Biochemist: A proline beside a histidine marks the loop at the centre of this site, on a winged helix-turn-helix domain-containing protein from Alicyclobacillus.

The target reads: MDTNFTQVALRPGLVLDFHREELVQDGLSVSLSKIQFRILHLLALHLGHPVRTDDIIEYAWGKERNISRSELYVYISRLRARVGDNPYSPKLIISIRGLGYLLRSEMEKSS

The starting antibody Fv reads: VH: QVQLVQSGAEVKKPGASVKVSCKASGYVSDFDLAHWVRQAPGQGLEWVGWIFPSQDLTFYAQKFRGRVTMTRDTSISTAYMELSRLRSDDTAVYYCARVPVPRRGKKMSSPPWGRGTLVTVSS VL: QAVLTQPPSVSGAPGQRVTISCTGSSSGIGVLGLVHWYQQLPGTAPKLLIYEASKRPSGVPDRFSGSKSGTSASLAITGLQAEDEADYYCQSKDLSLNSHVFGGGTQLTVL

Here is the predicted structure of the unmutated complex.
């Protein structure tokens, strides 16, 4: 139920395209796996707002999959690398201890 | 249901600062966002920002960036909003709300709101 | 920055259906997130009525419903009652600026 917009800028030169299910980095399309896209898509629909781990898992893998928190952590780590987020001081995909994750756009930091 | 008790009305001069408090009368989760929304007399709603008390994480509307600071004291279930360099057009009722993070497949309970704090800025 | 446009007023007789529109900017000016609706009775704080376009919190009657299409959202109230006389605000997020915006509000009068 996300037909109201087609893309979100994450930082200068990096855009998530909802319709094409891909990243656009400096004008070049980078495809995402289905799981990678669904994680990032749900976080982007709630940009700047926390999303619960259980909701991320259900959205990305479906209700019947028994995906652990540690398994999601691995996917988040790989997703951070794909979007160029620093794993030691993330600025885009922020861990919310005890709850889940939040996607933050670096566009608000431009002067 | 939890009641949010806000600090009392304040009258300020231009250039001053104001700090509004919002205390929960019962249990609220540190994972419930504390939103601040204002309403000038006879006008509509305007979002000021929110704070996520668990991690002291804040997001402010661009209009208030550099003038607003949101803080919290989780030991007394209280959120604060401080607005500096006040102008006459900052005269408004300032509301707080504690909004839980929604869960998929479950209805959210109606979030509690404070009754508002009138801040009047006049020379 | 995205702007949410609402009609300044609507009216209806008891038992009738009314709708309130909320129209946002195009993706070229800003990208809107999911739409929420608030009811504000005279002299009171706002109350969340609809979240994420169409979901109702516990305690909100099912005669309140929300929908979206493109950059527009709509709040529908069926079986109009005198107690529905209030101001109604839509809210969304300008995803380009990671900032929340409210519509200008709609005054509903019950005749």
């Amino acid at each position: 139920m996300d037909t109201n917009f087609t893309q979100v800028a994450l930082r200068p030169g990096l855009v998530l395209d909802f319709h094409r299910e891909e990243l656009v980095q400096d004008g070049l399309s980078v495809s995402l796996s289905k799981i990678q896209f669904r994680i990032l898509h749900l976080l982007a629909l709630h940009l700047g707002h926390p999303v619960r781990t259980d909701d991320i898992i259900e959205y990305a893998w479906g209700k019947e999959r028994n995906i652990s928190r540690s398994e999601l952590y691995v996917y988040i780590s790989r997703l951070r690398a794909r979007v160029g987020d620093n794993p030691y001081s993330p600025k885009l995909i922020i861990s919310i201890r005890g709850l889940g994750y939040l996607l933050r756009s670096e566009m608000e930091k431009s002067s | 249901q939890v009641q949010l008790v806000q600090s009392g009305a304040e009258v300020k001069k231009p250039g001053a600062s104001v700090k509004v408090s919002c205390k929960a009368s019962g249990y609220v989760s540190d994972f419930d966002l504390a939103h601040w929304v204002r309403q000038a007399p006879g006008q509509g709603l305007e979002w000021v920002g929110w704070i996520f008390p668990s991690q002291d994480l804040t997001f402010y509307a661009q209009k208030f960036r550099g003038r607003v600071t949101m803080t919290r004291d989780t030991s007394i279930s209280t959120a604060y909003m401080e607005l500096s360099r006040l102008r006459s057009d900052d005269t408004a009722v300032y509301y707080c709300a504690r909004v839980p993070v929604p869960r998929r497949g479950k209805k959210m309970s109606s979030p509690p709101w404070g009754r508002g704090t009138l801040v009047t800025v006049s020379s | 920055q995205a702007v949410l446009t609402q009609p300044p007023s609507v009216s209806g007789a008891p038992g009738q259906r009314v709708t309130i529109s909320c129209t946002g900017s195009s993706s070229g000016i800003g990208v809107l997130g999911l739409v929420h609706w608030y009811q504000q009775l005279p002299g009171t704080a706002p109350k969340l009525l609809i979240y994420e376009a169409s979901k109702r919190p516990s305690g909100v009657p099912d005669r309140f419903s929300g929908s979206k299409s493109g950059t527009s959202a709509s709040l529908a109230i069926t079986g109009l009652q005198a107690e529905d006389e209030a101001d109604y605000y839509c809210q969304s997020k300008d995803l380009s600026l990671n900032s929340h915006v409210f519509g200008g509000g709609t005054q509903l009068t019950v005749l």

Structural biologist: All the structures and binding effects here are predicted, not measured. Numbering runs sequentially along each chain. Binder residues carry VH or VL, and unlabelled residues are the target's. Each trial builds on the parent, the best design so far.

Biochemist: True or false: VH Leu33→Gln binds less tightly than the parent.

Structural biologist: False; predicted binding is roughly equal, so the parent stays. In CDR-H1, leucine rests against His49 and Pro50. Glutamine gives up Pro50 but hydrogen-bonds to His49 and the Gly48 backbone, apparently a fair exchange.

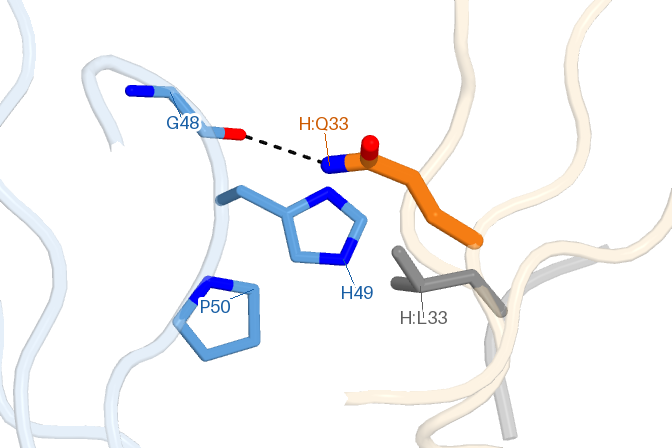
VH Leu33→Gln near Gly48, His49 and Pro50, with the old side chain gray, the new one orange and target residues blue. In every panel, a dashed line is a polar contact in that particular model; the discussion ignores those that don't recur across predictions.

Biochemist: I wonder how VH Val101→Trp affects recognition.

Structural biologist: Predicted recognition suffers badly. This CDR-H3 valine nestles among His49, Pro50 and Leu99, its backbone hydrogen-bonded to Arg52. With tryptophan, no reliable binding arrangement emerges. The indole is probably too bulky.

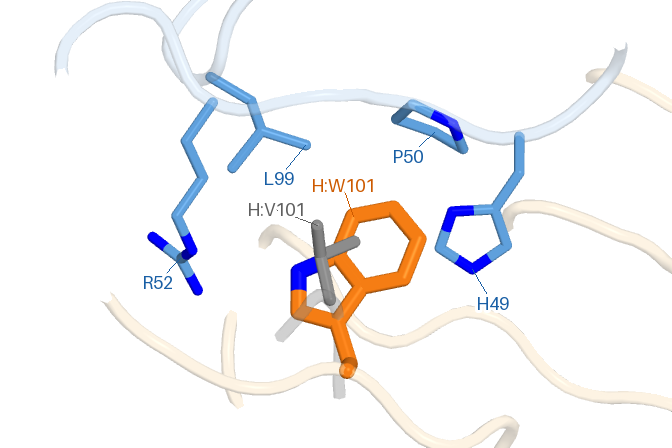
VH Val101→Trp laid onto the parent's pose, with His49, Pro50, Arg52 and Leu99.

Biochemist: Would VH Phe31→Val with VH Val101→Asn hurt binding?

Structural biologist: Yes, it's predicted to hurt severely. The CDR-H1 phenylalanine covers Gly98 and Leu99, adjoining the patch under VH Val101. The variant cannot be placed with certainty. Both swaps plausibly remove nonpolar contact, but their effects can't be separated.

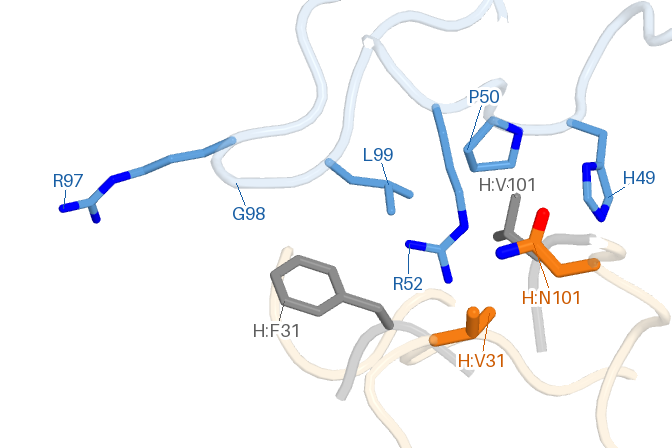
VH Phe31→Val and VH Val101→Asn laid onto the parent's pose, near Pro50, Gly98 and Leu99.

Biochemist: True or false: VH Leu57→Glu weakens binding.

Structural biologist: True, it is expected to bind less tightly. The CDR-H2 leucine only grazes Ile96, Leu102 and Arg104, and the variant's placement is uncertain. A carboxylate may be costly beside the two hydrophobic residues.

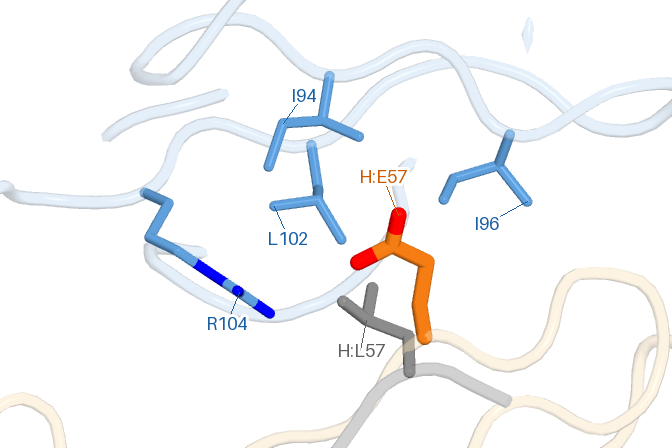
VH Leu57→Glu with Ile94, Ile96, Leu102 and Arg104.

Biochemist: What does VH Phe59→Asn do to recognition?

Structural biologist: It looks essentially the same in the prediction. The CDR-H2 ring lies against Gly48, Leu102 and Arg104, whereas asparagine just brushes Gly48. That packing seems dispensable, though the parent stays.

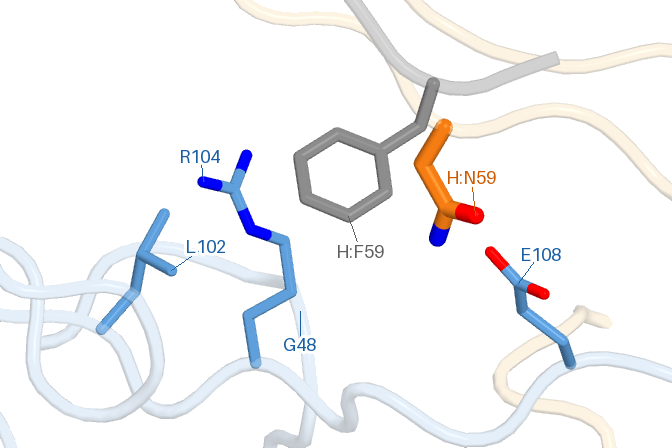
VH Phe59→Asn beside Gly48, Leu102 and Arg104.

Biochemist: Would VH Phe31→Lys with VH Val101→Ser hurt?

Structural biologist: Yes, the predicted loss is large, and no dependable complex emerges. Both original side chains meet Leu99. A charge and a small hydroxyl probably suit that nonpolar surface poorly, although either swap could dominate.

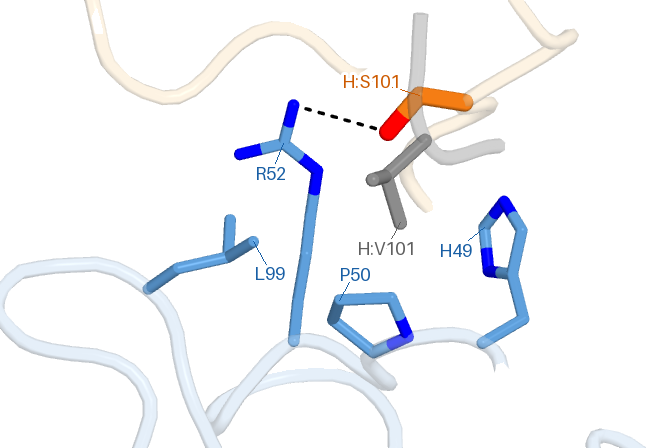
VH Val101→Ser with His49, Pro50, Arg52 and Leu99.

Biochemist: True or false: VL Leu34→Gln loosens binding.

Structural biologist: False; computed binding is about level. The CDR-L1 leucine skims Leu45 and His46, while glutamine hydrogen-bonds to the Leu45 backbone. That bond may only repay the cost of shedding water. The starting design is still the parent.

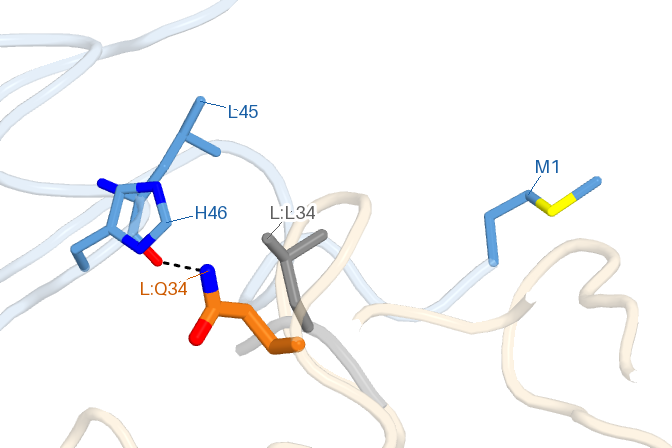
VL Leu34→Gln near Leu45 and His46.

Biochemist: How does VL Asn98→Gln affect recognition?

Structural biologist: Predicted recognition improves, and this becomes the parent. The CDR-L3 asparagine hydrogen-bonds to Glu108. Glutamine instead lies against Leu47, Arg104 and Ser105 and bonds to the Ser105 backbone, so the extra methylene may supply useful reach. Elsewhere, VH Arg104 gains a salt bridge with Glu58.

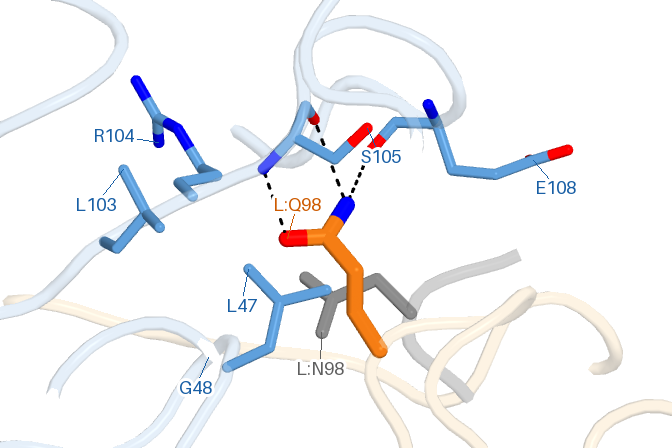
VL Asn98→Gln with the target's Leu47, Arg104, Ser105 and Glu108.

Biochemist: Would VH Gln55→Glu with VH Thr58→Ser hurt binding?

Structural biologist: No, no real effect is predicted, and neither is kept. In CDR-H2, glutamine hydrogen-bonds to the Ser95 and Arg97 backbones. Glutamate, lacking a side-chain donor, retains the Arg97 bond and leans on that residue. Neither threonine nor serine holds a lasting contact.

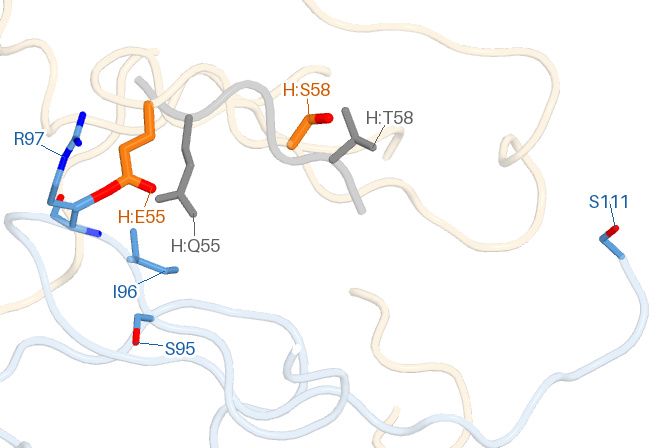
VH Gln55→Glu and VH Thr58→Ser with Ser95, Ile96 and Arg97.

Biochemist: True or false: VH Val101→Phe binds less tightly.

Structural biologist: True, far less tightly by prediction. Valine's fit against His49, Pro50 and Leu99 gives way to no trustworthy arrangement. As with tryptophan, I infer that hydrophobicity cannot make up for excess size.

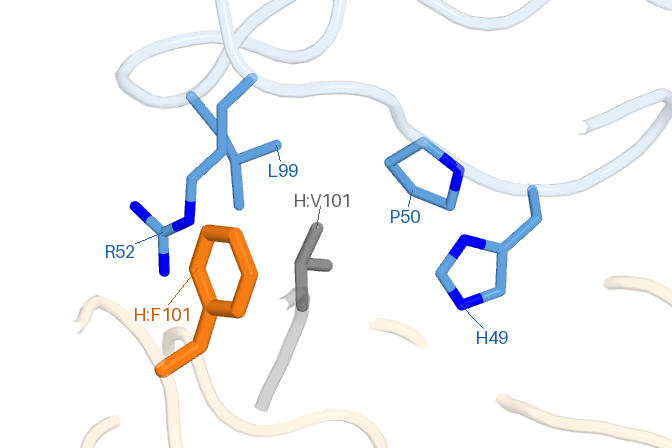
VH Val101→Phe laid onto the parent's pose, with His49, Pro50, Arg52 and Leu99.

Biochemist: I wonder what VH Thr58→Tyr with VL Ser27→Gly does to recognition.

Structural biologist: Modelled recognition suffers. Neither original residue steadily touches the target, nor does the CDR-L1 glycine. The tyrosine's backbone bonds to the target's Arg104, while VH Phe59 loses Gly48 and Arg104, and VH Val101 loses His49. Since the VH Phe59 ring seems dispensable, these contacts don't clearly explain the decline.

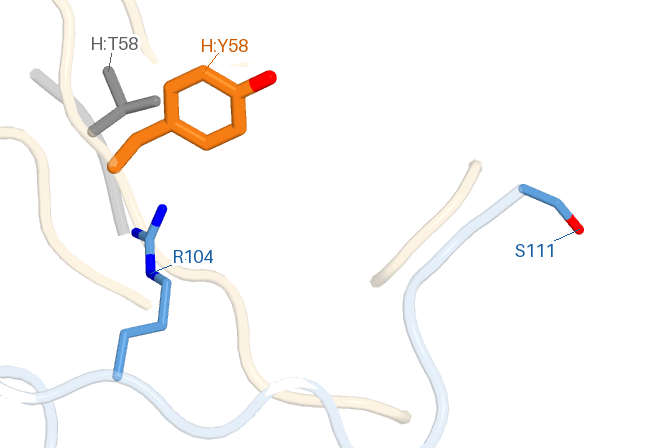
VH Thr58→Tyr with the target's Arg104 and Ser111.

Biochemist: Would VL Gly28→Ser with VL Lys93→Arg hurt?

Structural biologist: No, it's actually predicted to help, and both carry forward. The CDR-L3 lysine rests on His46, whereas arginine hydrogen-bonds to His46 and His49 and presses against the latter. VL position 28 makes no stable contact either way. The guanidinium's spread of donors is an attractive explanation, but neither swap is tested alone.

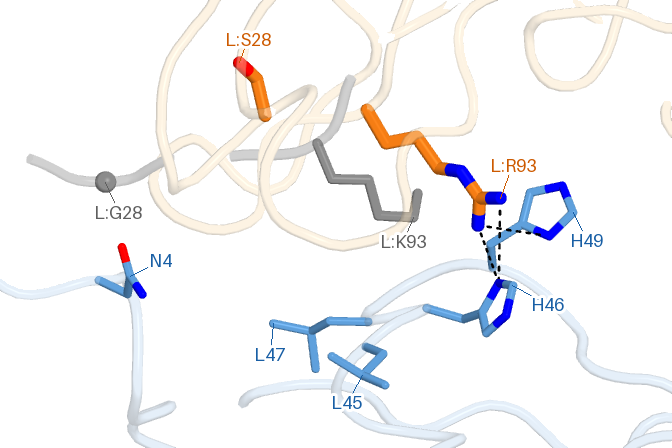
VL Lys93→Arg and VL Gly28→Ser with Asn4, His46 and His49.

Biochemist: True or false: VH Phe52→Leu weakens binding.

Structural biologist: False; predicted binding tightens, making this the parent. In CDR-H2, phenylalanine touches Ile96 and Leu99, and leucine keeps only Ile96. Elsewhere, VH Arg103 gains a salt bridge with Asp54. A smaller side chain may let the loops settle better, though the local contacts don't explain the gain.

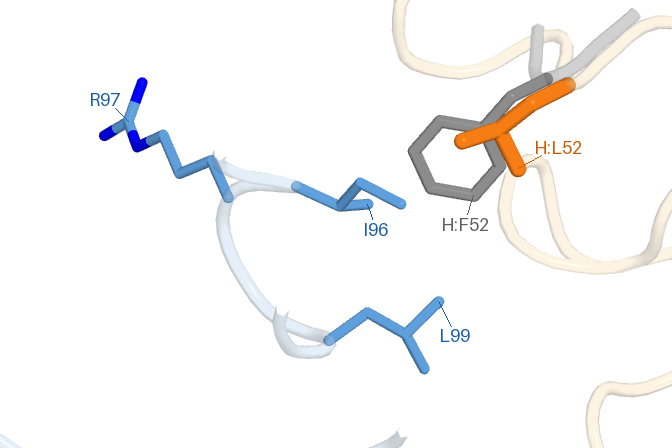
VH Phe52→Leu beside Ile96, Arg97 and Leu99.

Biochemist: What happens to recognition with VH Leu33→Val?

Structural biologist: It suffers greatly in the prediction. Leucine reaches His49 and Pro50, but valine keeps no regular contact with the target. Since glutamine is tolerated, length probably matters more here than hydrophobicity.

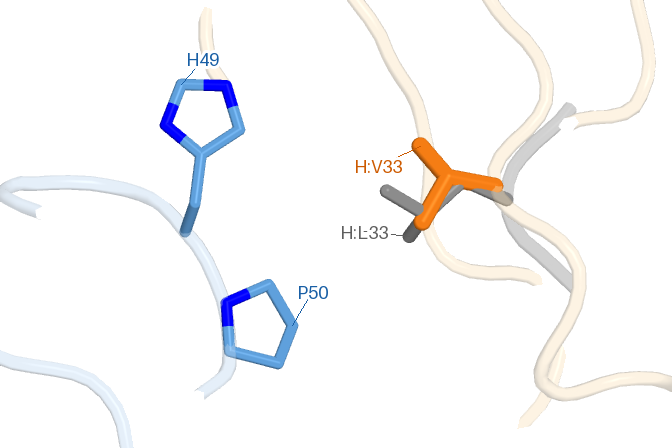
VH Leu33→Val with His49 and Pro50.

Biochemist: Would VL Gly30→Val hurt binding?

Structural biologist: No, little change is expected, and the parent stays. The CDR-L1 glycine has no persistent contact, while valine's backbone hydrogen-bonds to Asn4. Losses elsewhere, including VL Ser26's bond to Thr3, may offset that.

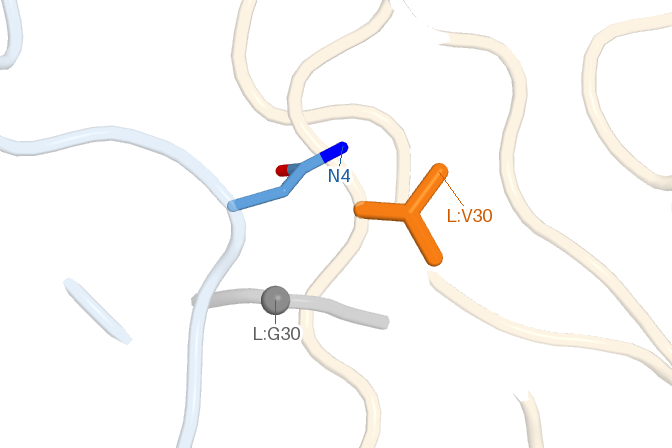
VL Gly30→Val near Asn4, with the parent laid onto the variant's pose.

Biochemist: True or false: VL Ser26→Met with VL Leu95→Arg binds less tightly.

Structural biologist: False; modelled binding is roughly equal, and neither is kept. In CDR-L1, methionine still touches Phe5 but forfeits serine's hydrogen bonds to the Thr3 and Phe5 backbones. In CDR-L3, leucine meets Phe5, Leu45 and Leu47, whereas arginine meets Val8 and Leu47 and bonds to the Asn4 backbone. Gains and losses may cancel.

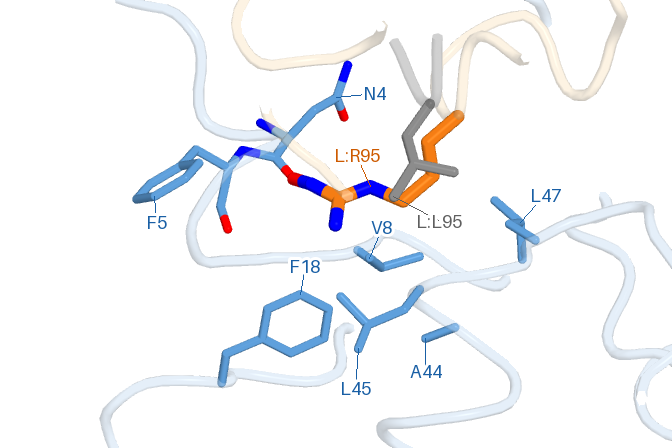
VL Leu95→Arg with Asn4, Phe5, Val8, Leu45 and Leu47.

Biochemist: How does VL Ser26→Val affect recognition?

Structural biologist: Predicted recognition is essentially unchanged, so the parent stays. Valine rests against Asp2 instead of bonding to Thr3 and Phe5. The target's N-terminal stretch may be adaptable enough to accept either.

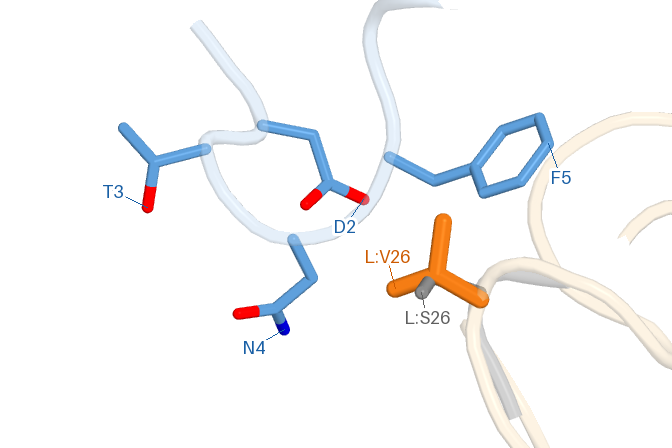
VL Ser26→Val with Asp2, Thr3, Asn4 and Phe5.

Biochemist: Which design comes out best overall?

Structural biologist: The one carrying VH Phe52→Leu, VL Gly28→Ser, VL Lys93→Arg and VL Asn98→Gln, which is predicted to bind far better than the start.

Its sequence is: VH: QVQLVQSGAEVKKPGASVKVSCKASGYVSDFDLAHWVRQAPGQGLEWVGWILPSQDLTFYAQKFRGRVTMTRDTSISTAYMELSRLRSDDTAVYYCARVPVPRRGKKMSSPPWGRGTLVTVSS VL: QAVLTQPPSVSGAPGQRVTISCTGSSSSIGVLGLVHWYQQLPGTAPKLLIYEASKRPSGVPDRFSGSKSGTSASLAITGLQAEDEADYYCQSRDLSLQSHVFGGGTQLTVL

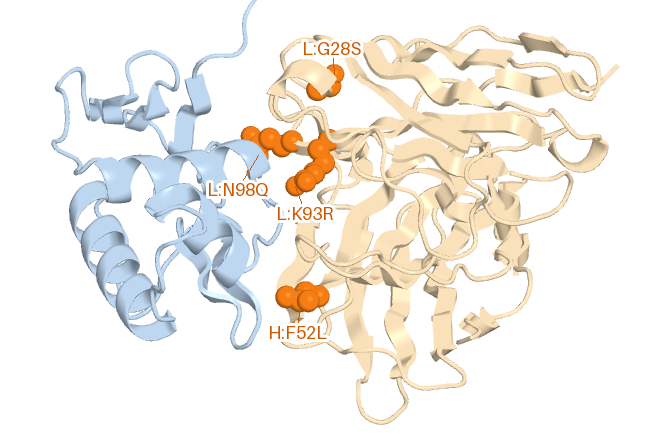
The whole final complex, with the target pale blue, the binder pale orange and side chains that differ from the start as orange spheres.

Biochemist: So what does this target want from a binder?

Structural biologist: The predictions favor a close fit around His49, Pro50 and Leu99. That means compact valine at VH 101 and a side chain with reach, leucine or glutamine, at VH 33. VH Phe31 is worth retaining, though its contribution is never isolated. Around this core, they favor leucine over phenylalanine at VH 52 against Ile96, glutamine at VL 98 against Leu47, and arginine at VL 93 bonding to His46 and His49, accompanied by VL Ser28.

VH 59 and VL 26, 30 and 34 accept the swaps tried, and an added hydrogen bond alone promises no gain. The predictions argue against aromatic bulk at VH 101, short valine at VH 33, glutamate at VH 57, stripping nonpolar surface from VH 31 and VH 101 together, and pairing VH Tyr58 with VL Gly27.